Side-chain substitutions in a nanobody designed against thioredoxin

Target, thioredoxin: MSVIEIKTKSDFDTLIKKTPFVAVQAHATWCGPCKAISPMFNKHAASLAIENTYAFARFDTDEVPDLAQEFGIRSIPAFFLFENGEKTSNLSGANPPALKKAVESLSEKAKAEGGKISTNEEF

Starting nanobody (VHH): QLQLVESGGGLVQAGGSMRLSCAASGSSFTIYGGWHRQAPGKQRELVAAILADVTYYDDSVKGRFTISRDNTKNTVYLQMNSLKVEDTAVYYCARATYENTAYQYWGQGTQVTVSS

Predicted structure:
Amino acid sequence: MSVIEIKTKSDFDTLIKKTPFVAVQAHATWCGPCKAISPMFNKHAASLAIENTYAFARFDTDEVPDLAQEFGIRSIPAFFLFENGEKTSNLSGANPPALKKAVESLSEKAKAEGGKISTNEEF
Amino acid sequence: QLQLVESGGGLVQAGGSMRLSCAASGSSFTIYGGWHRQAPGKQRELVAAILADVTYYDDSVKGRFTISRDNTKNTVYLQMNSLKVEDTAVYYCARATYENTAYQYWGQGTQVTVSS
Repeated sequence: MSVIEIKTKSDFDTLIKKTPFVAVQAHATWCGPCKAISPMFNKHAASLAIENTYAFARFDTDEVPDLAQEFGIRSIPAFFLFENGEKTSNLSGANPPALKKAVESLSEKAKAEGGKISTNEEF
Repeated sequence: QLQLVESGGGLVQAGGSMRLSCAASGSSFTIYGGWHRQAPGKQRELVAAILADVTYYDDSVKGRFTISRDNTKNTVYLQMNSLKVEDTAVYYCARATYENTAYQYWGQGTQVTVSS
């Protein structure tokens, strides 16, 4: 699956309400390290995303500055991991091994939680 | 903290080749290297970048420019082939350390002039 382009803060808010697990990249077109790591993020999305369960998204901090302020971004690239609408971790900078570990860890949770949650669990 | 020494610029005829070097001094290992250029009257633009083993190239230089690194010398290179007059610019090296890849150290810039 491809990376979702977030165009507004409202688009982001909707995404995290509907999707149990979300990985988000903050970037900008002028950012060299962003350009270098984005292909790796795209590849992770292609291999790890799960429809309706685990989404990968990106937003441009210049185009969505209210979202950048909400995330408290001081530098880019930055990555934020969400579980059930709550930010559970973040990464600052372009670190390929750290990014891989983080998105793969979230993938394992998504697979386990998806199996448990996909049935109407009551108790 | 981190100081950069850029070298390799100068005058070259169109169709020619040139290699730029960006040596980083200090004890910090860098994971990111990038080359930017600024032509007169234009904004600074990213030309090529390397992050670990992954490379990026602007479409205007793909197939002509190659970015590479030598970790033993803490140096990043830009090999520029098939140079065109529109490649004329001041070229700036940018480097970032593992500890803070969001903070970039910049070189002073080196002039590359391509004559027809």

The site lay at and beside thioredoxin's active-site motif. It took in a helical stretch, including G32, P33, K35, A36, I37 and M40, the neighbouring segment from S92 to P97, and the loop residue S75. Residues are numbered sequentially along each chain, without an antibody numbering scheme. All structures and effects described here were predicted by a structural model and, though plausible, have not been verified by experiment.

In the starting design, the nanobody met the helical stretch with Y32 of CDR1, framework L46, V54 and Y56 of CDR2, and Q104 of CDR3. Its CDR2 residue L51 bridged that helix and the neighbouring segment, along which binder I31, Y98 and T101 also lay, while binder A102 reached target S75. This design was the first lead, and each variant was made from, and compared with, the current lead.

1. Y32M was predicted to be very harmful. The binder's tyrosine had rested against target G32 and P33, and with methionine in its place the complex could not be modelled reliably. Glycine and proline offer a compact surface well suited to an aromatic ring, which a flexible methionine probably could not cover as well.

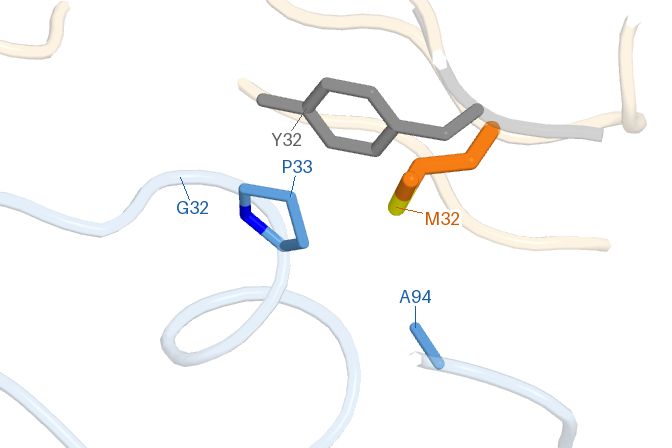
Y32M is shown near target G32, P33 and A94, with the old side chain in gray, the new one in orange and target residues in blue. These views use one predicted model apiece and draw its polar contacts as dashes; the text follows the consensus of the predictions, so the two can differ.

2. L51W gave a poorer predicted binder. This CDR2 leucine had sat among target A36, I37, A94 and P96, a largely nonpolar patch. The variant had no dependable binding pose, so its contacts could not be read, but tryptophan may have been too large for the space.

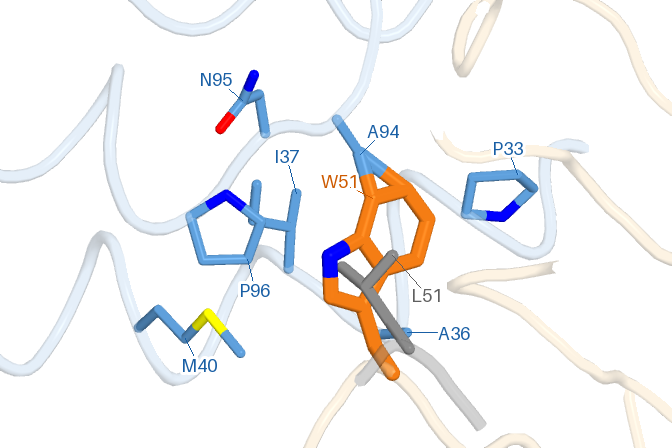
L51W is shown with target residues including A36, I37, M40, A94 and P96.

3. L51T was predicted to be harmless, with no clear gain, and was not carried forward. Threonine kept the contacts with target A36, A94 and P96, lost I37, and formed a hydrogen bond to the backbone of A94. Nearby, binder I31 now touched target N95, and binder A52 touched target P96. These additions may have offset the smaller nonpolar surface of threonine.

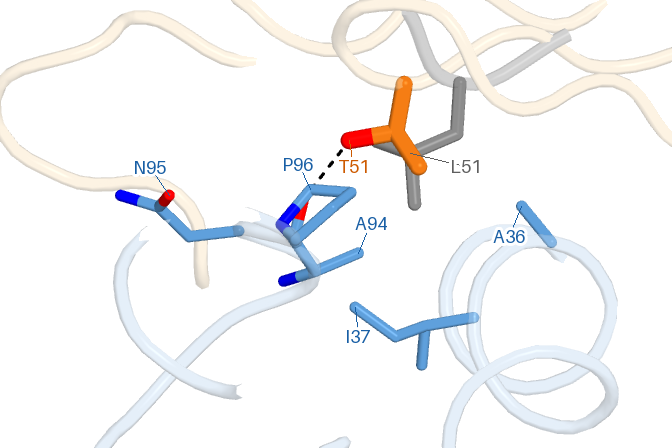
L51T is shown among target A36, I37, A94, N95 and P96.

4. T101E/Q104T, a pair of CDR3 substitutions, was predicted to be harmful. Binder T101 had lain against target G93 and A94, hydrogen bonding to the A94 backbone, while binder Q104 had touched target P33. No trustworthy pose emerged. A charged glutamate might fit poorly so close to the target backbone, but the two substitutions could not be judged separately.

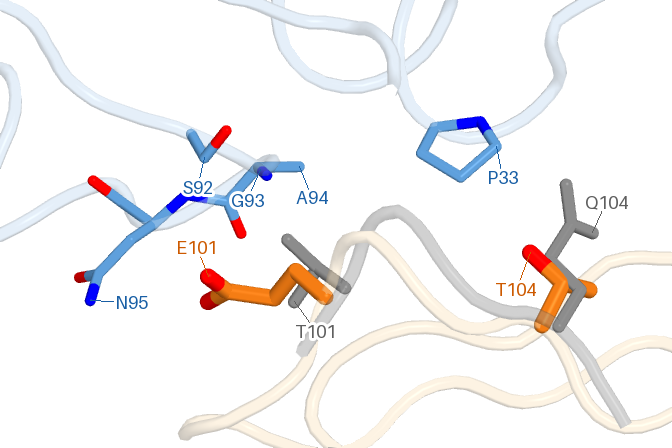
T101E/Q104T is shown with target P33 and the S92 to N95 segment.

5. A102V made neither a better nor a poorer predicted binder, and the current lead stayed. Valine touched target S75 just as alanine had. This CDR3 position apparently had room for a small branched side chain but gained nothing from it.

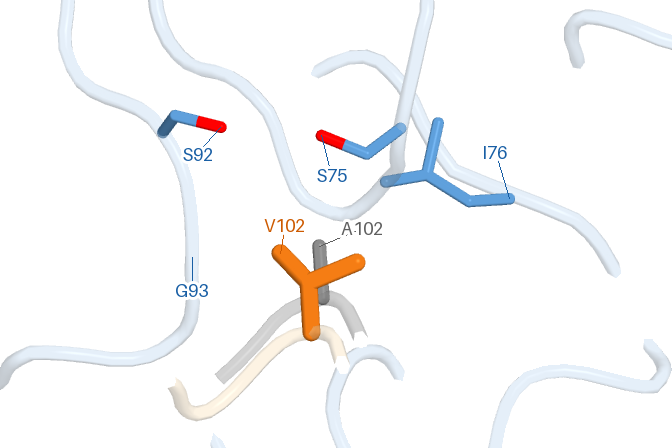
A102V is shown beside target S75, I76, S92 and G93.

6. With Y32V, the nanobody was a poorer predicted binder. The ring that had covered target G32 and P33 was gone, and the binder's placement became uncertain. Valine is nonpolar but short, so this result, like that for methionine, suggested that hydrophobic character alone could not replace the tyrosine.

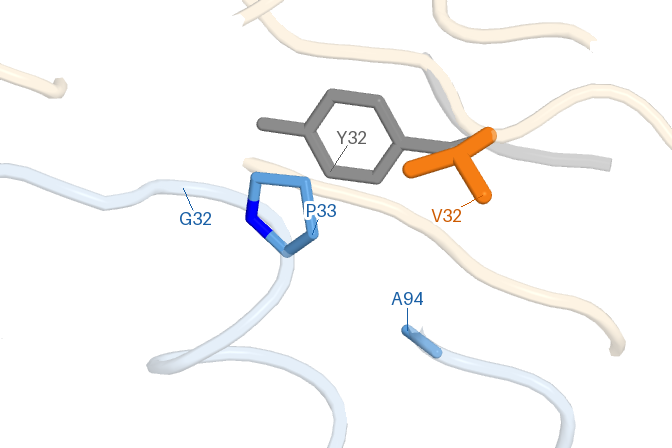
Y32V, laid onto the earlier design's pose, is shown near target G32, P33 and A94.

7. Y32R/A102S produced a far poorer predicted binder. In the current lead, Y32 met target G32 and P33, and A102 met target S75, but the variant gave no reliable pose to compare. The earlier results at binder position 32 made loss of the ring the likelier cause, although serine at 102 was never tested alone.

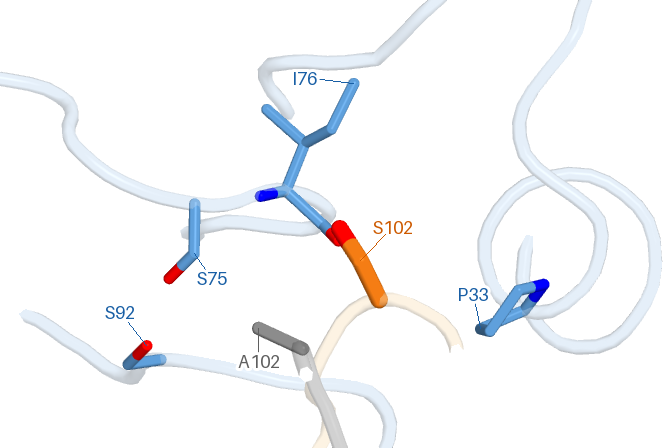
A102S, laid onto the earlier design's pose, is shown with target P33, S75, I76 and S92.

8. A49L, in CDR2, was predicted to be harmful. The alanine had only grazed target G32 and A36, and the leucine variant could not be placed with confidence. A residue that makes little contact does not necessarily have room to grow, and leucine may have crowded either the target helix or its own neighbours.

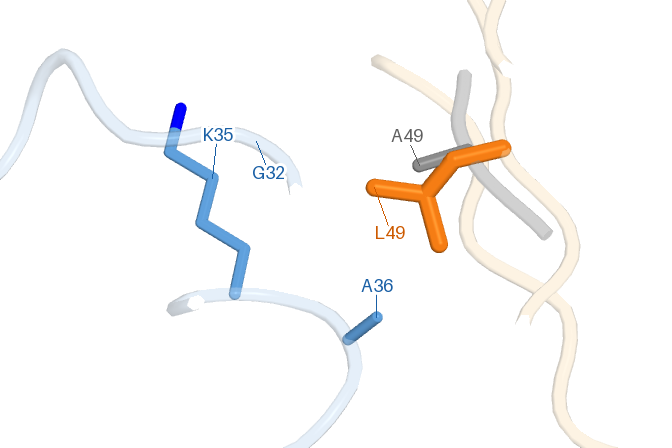
A49L is shown facing target G32, K35 and A36.

9. A49Y was also a poorer predicted binder. Replacing the alanine's glancing contact with target G32 and A36 by a large ring again left the pose unresolved. Since both an aliphatic and an aromatic replacement fared badly, size was the simplest explanation.

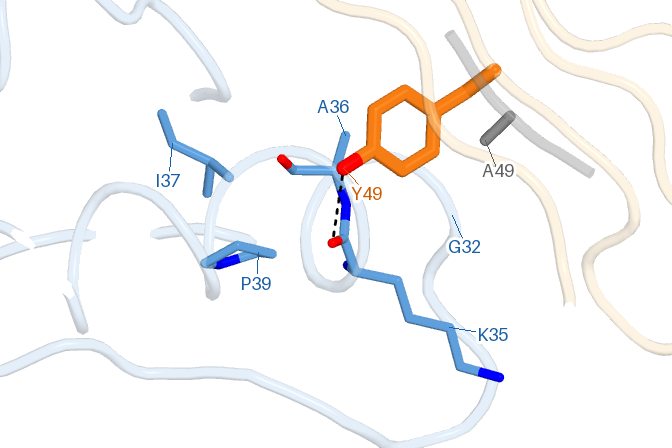
A49Y is shown with target G32, K35, A36, I37 and P39.

10. T101W was predicted to be harmful. Threonine had fitted closely against target G93 and A94, whereas tryptophan yielded no convincing complex. Either the added bulk or the loss of the hydrogen bond to A94 could have been responsible, and this variant alone could not distinguish them.

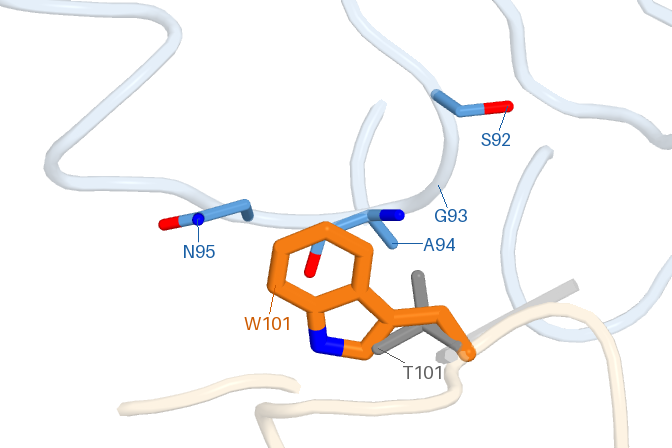
T101W is shown against target S92, G93, A94 and N95.

11. T101A was predicted to be helpful, and the variant became the current lead. Alanine still lay against target G93 and A94, though without the hydrogen bond. Elsewhere, binder I31 gained contact with target N95, binder L51 with target M40, and binder A102 with target S92. The smaller side chain may have let the surfaces settle closer together. The hydrogen bond appeared dispensable, which pointed to bulk as the trouble with tryptophan.

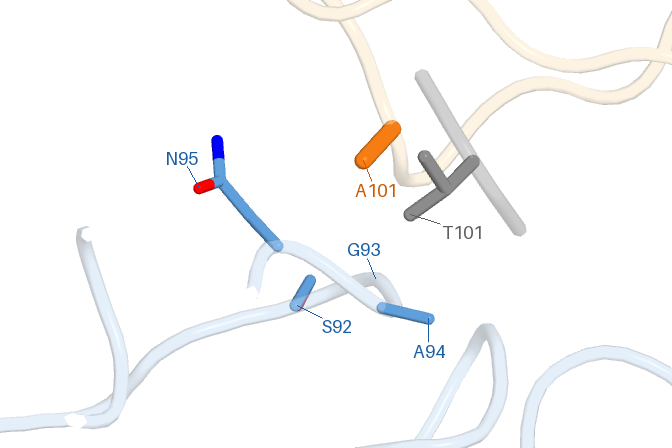
T101A is shown against target S92, G93, A94 and N95.

12. Y32S, made with A101 in place, was a far poorer predicted binder. No credible pose remained once the tyrosine over target G32 and P33 was removed. A small polar serine probably left that surface uncovered, and its hydroxyl group was evidently no substitute for the whole tyrosine side chain.

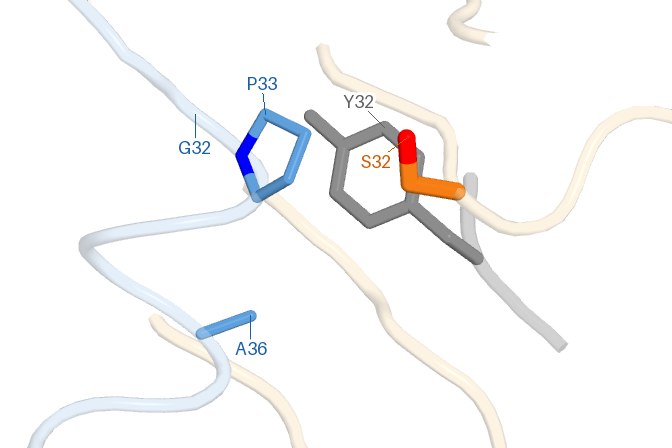
Y32S is shown near target G32, P33 and A36.

13. V54Q/Q104E gave a better predicted binder, and both substitutions joined T101A in the current lead. In CDR2, V54 had by then touched target P39 and M40, whereas glutamine touched only M40. In CDR3, glutamate lay against target P33 as glutamine had. These contacts did not explain the gain, and neither substitution could be credited alone.

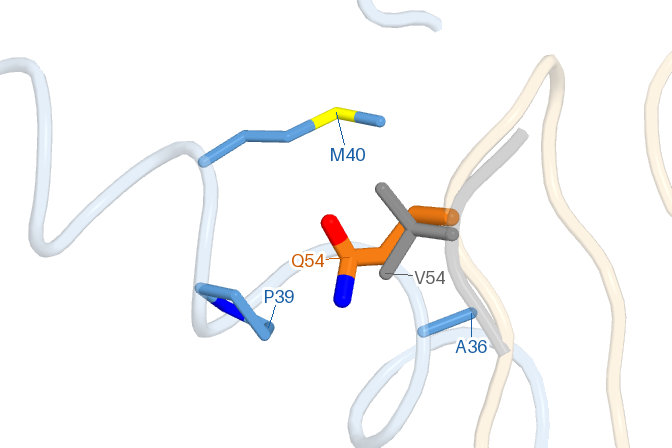
V54Q is shown beside target A36, P39 and M40.

14. A52E was predicted to be helpful and was carried into the current lead. This CDR2 alanine had made no consistent contact with the target, but the longer glutamate reached target P96. Its methylene groups could plausibly rest on the proline ring while the charged end stayed in water, so the gain may have owed more to reach than to charge.

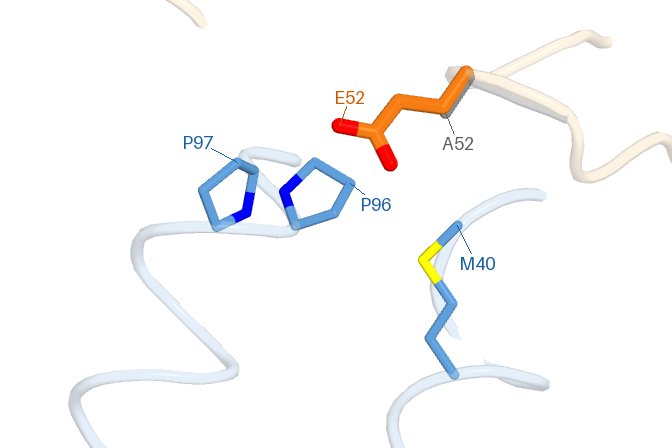
A52E is shown with target M40, P96 and P97.

15. A102I made a poorer predicted binder. In the current lead the alanine touched target S92, and isoleucine touched both S75 and S92. Binder Y32 also gained target A36, but binder I31 lost target N95. Valine had been tolerated in the starting design, so the larger isoleucine may have shifted the fit of this later one. Added local contact did not guarantee a better interface.

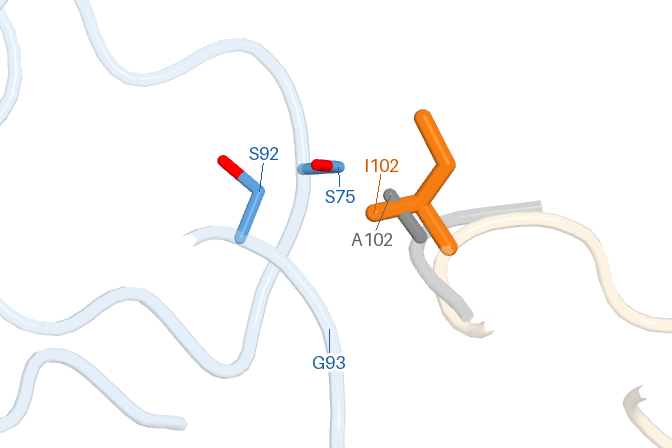
A102I is shown beside target S75, S92 and G93.

16. Y56N was predicted to be harmful, leaving the current lead unchanged. The CDR2 tyrosine had lain against target K35, which asparagine scarcely reached. Binder Q54 also lost the contact with target P39 that it made in the current lead, although binder Y32 gained target A36. An aromatic ring can lie along the hydrocarbon part of a lysine, and the short polar asparagine probably could not replace that support.

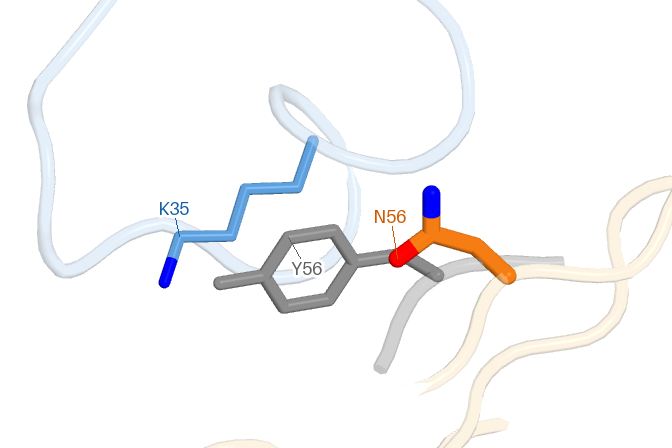
Y56N is shown next to target K35.

The best design overall carried A52E/V54Q/T101A/Q104E. It was a far better predicted binder than the starting nanobody, and its interface was modelled with confidence.

Final nanobody: QLQLVESGGGLVQAGGSMRLSCAASGSSFTIYGGWHRQAPGKQRELVAAILEDQTYYDDSVKGRFTISRDNTKNTVYLQMNSLKVEDTAVYYCARATYENAAYEYWGQGTQVTVSS

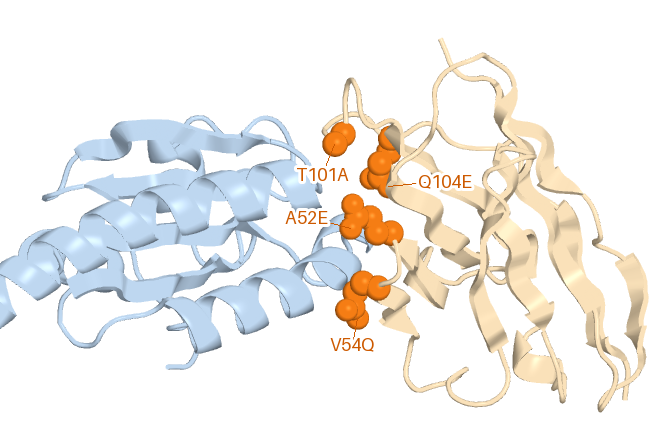
The whole final complex is shown with the target in pale blue, the binder in pale orange and the side chains that differ from the start as orange spheres.

Against this face of thioredoxin, the predictions favored keeping the binder's aromatic side chains along the helix, with Y32 over target G32 and P33 and Y56 against target K35. Every variant that replaced Y32 was predicted to be poorer. Binder position 51 suited a modest side chain, leucine or threonine, in the patch around target A36, A94 and P96. Binder I31, on target N95 and P96, and L46, on target G32 and K35, also formed part of the interface but were never varied.

Where the binder approached the target closely, the predictions favored small residues: alanine at 49 and 101, and alanine at 102, where valine was also tolerated. Longer polar side chains were favored elsewhere on the binder, namely E52 reaching target P96 and, tested only as a pair, Q54 on target P39 and M40 with E104 on target P33. The predictions argued against giving up the tyrosine at 32 or 56, and against adding large side chains at binder positions 49, 51, 101 or 102.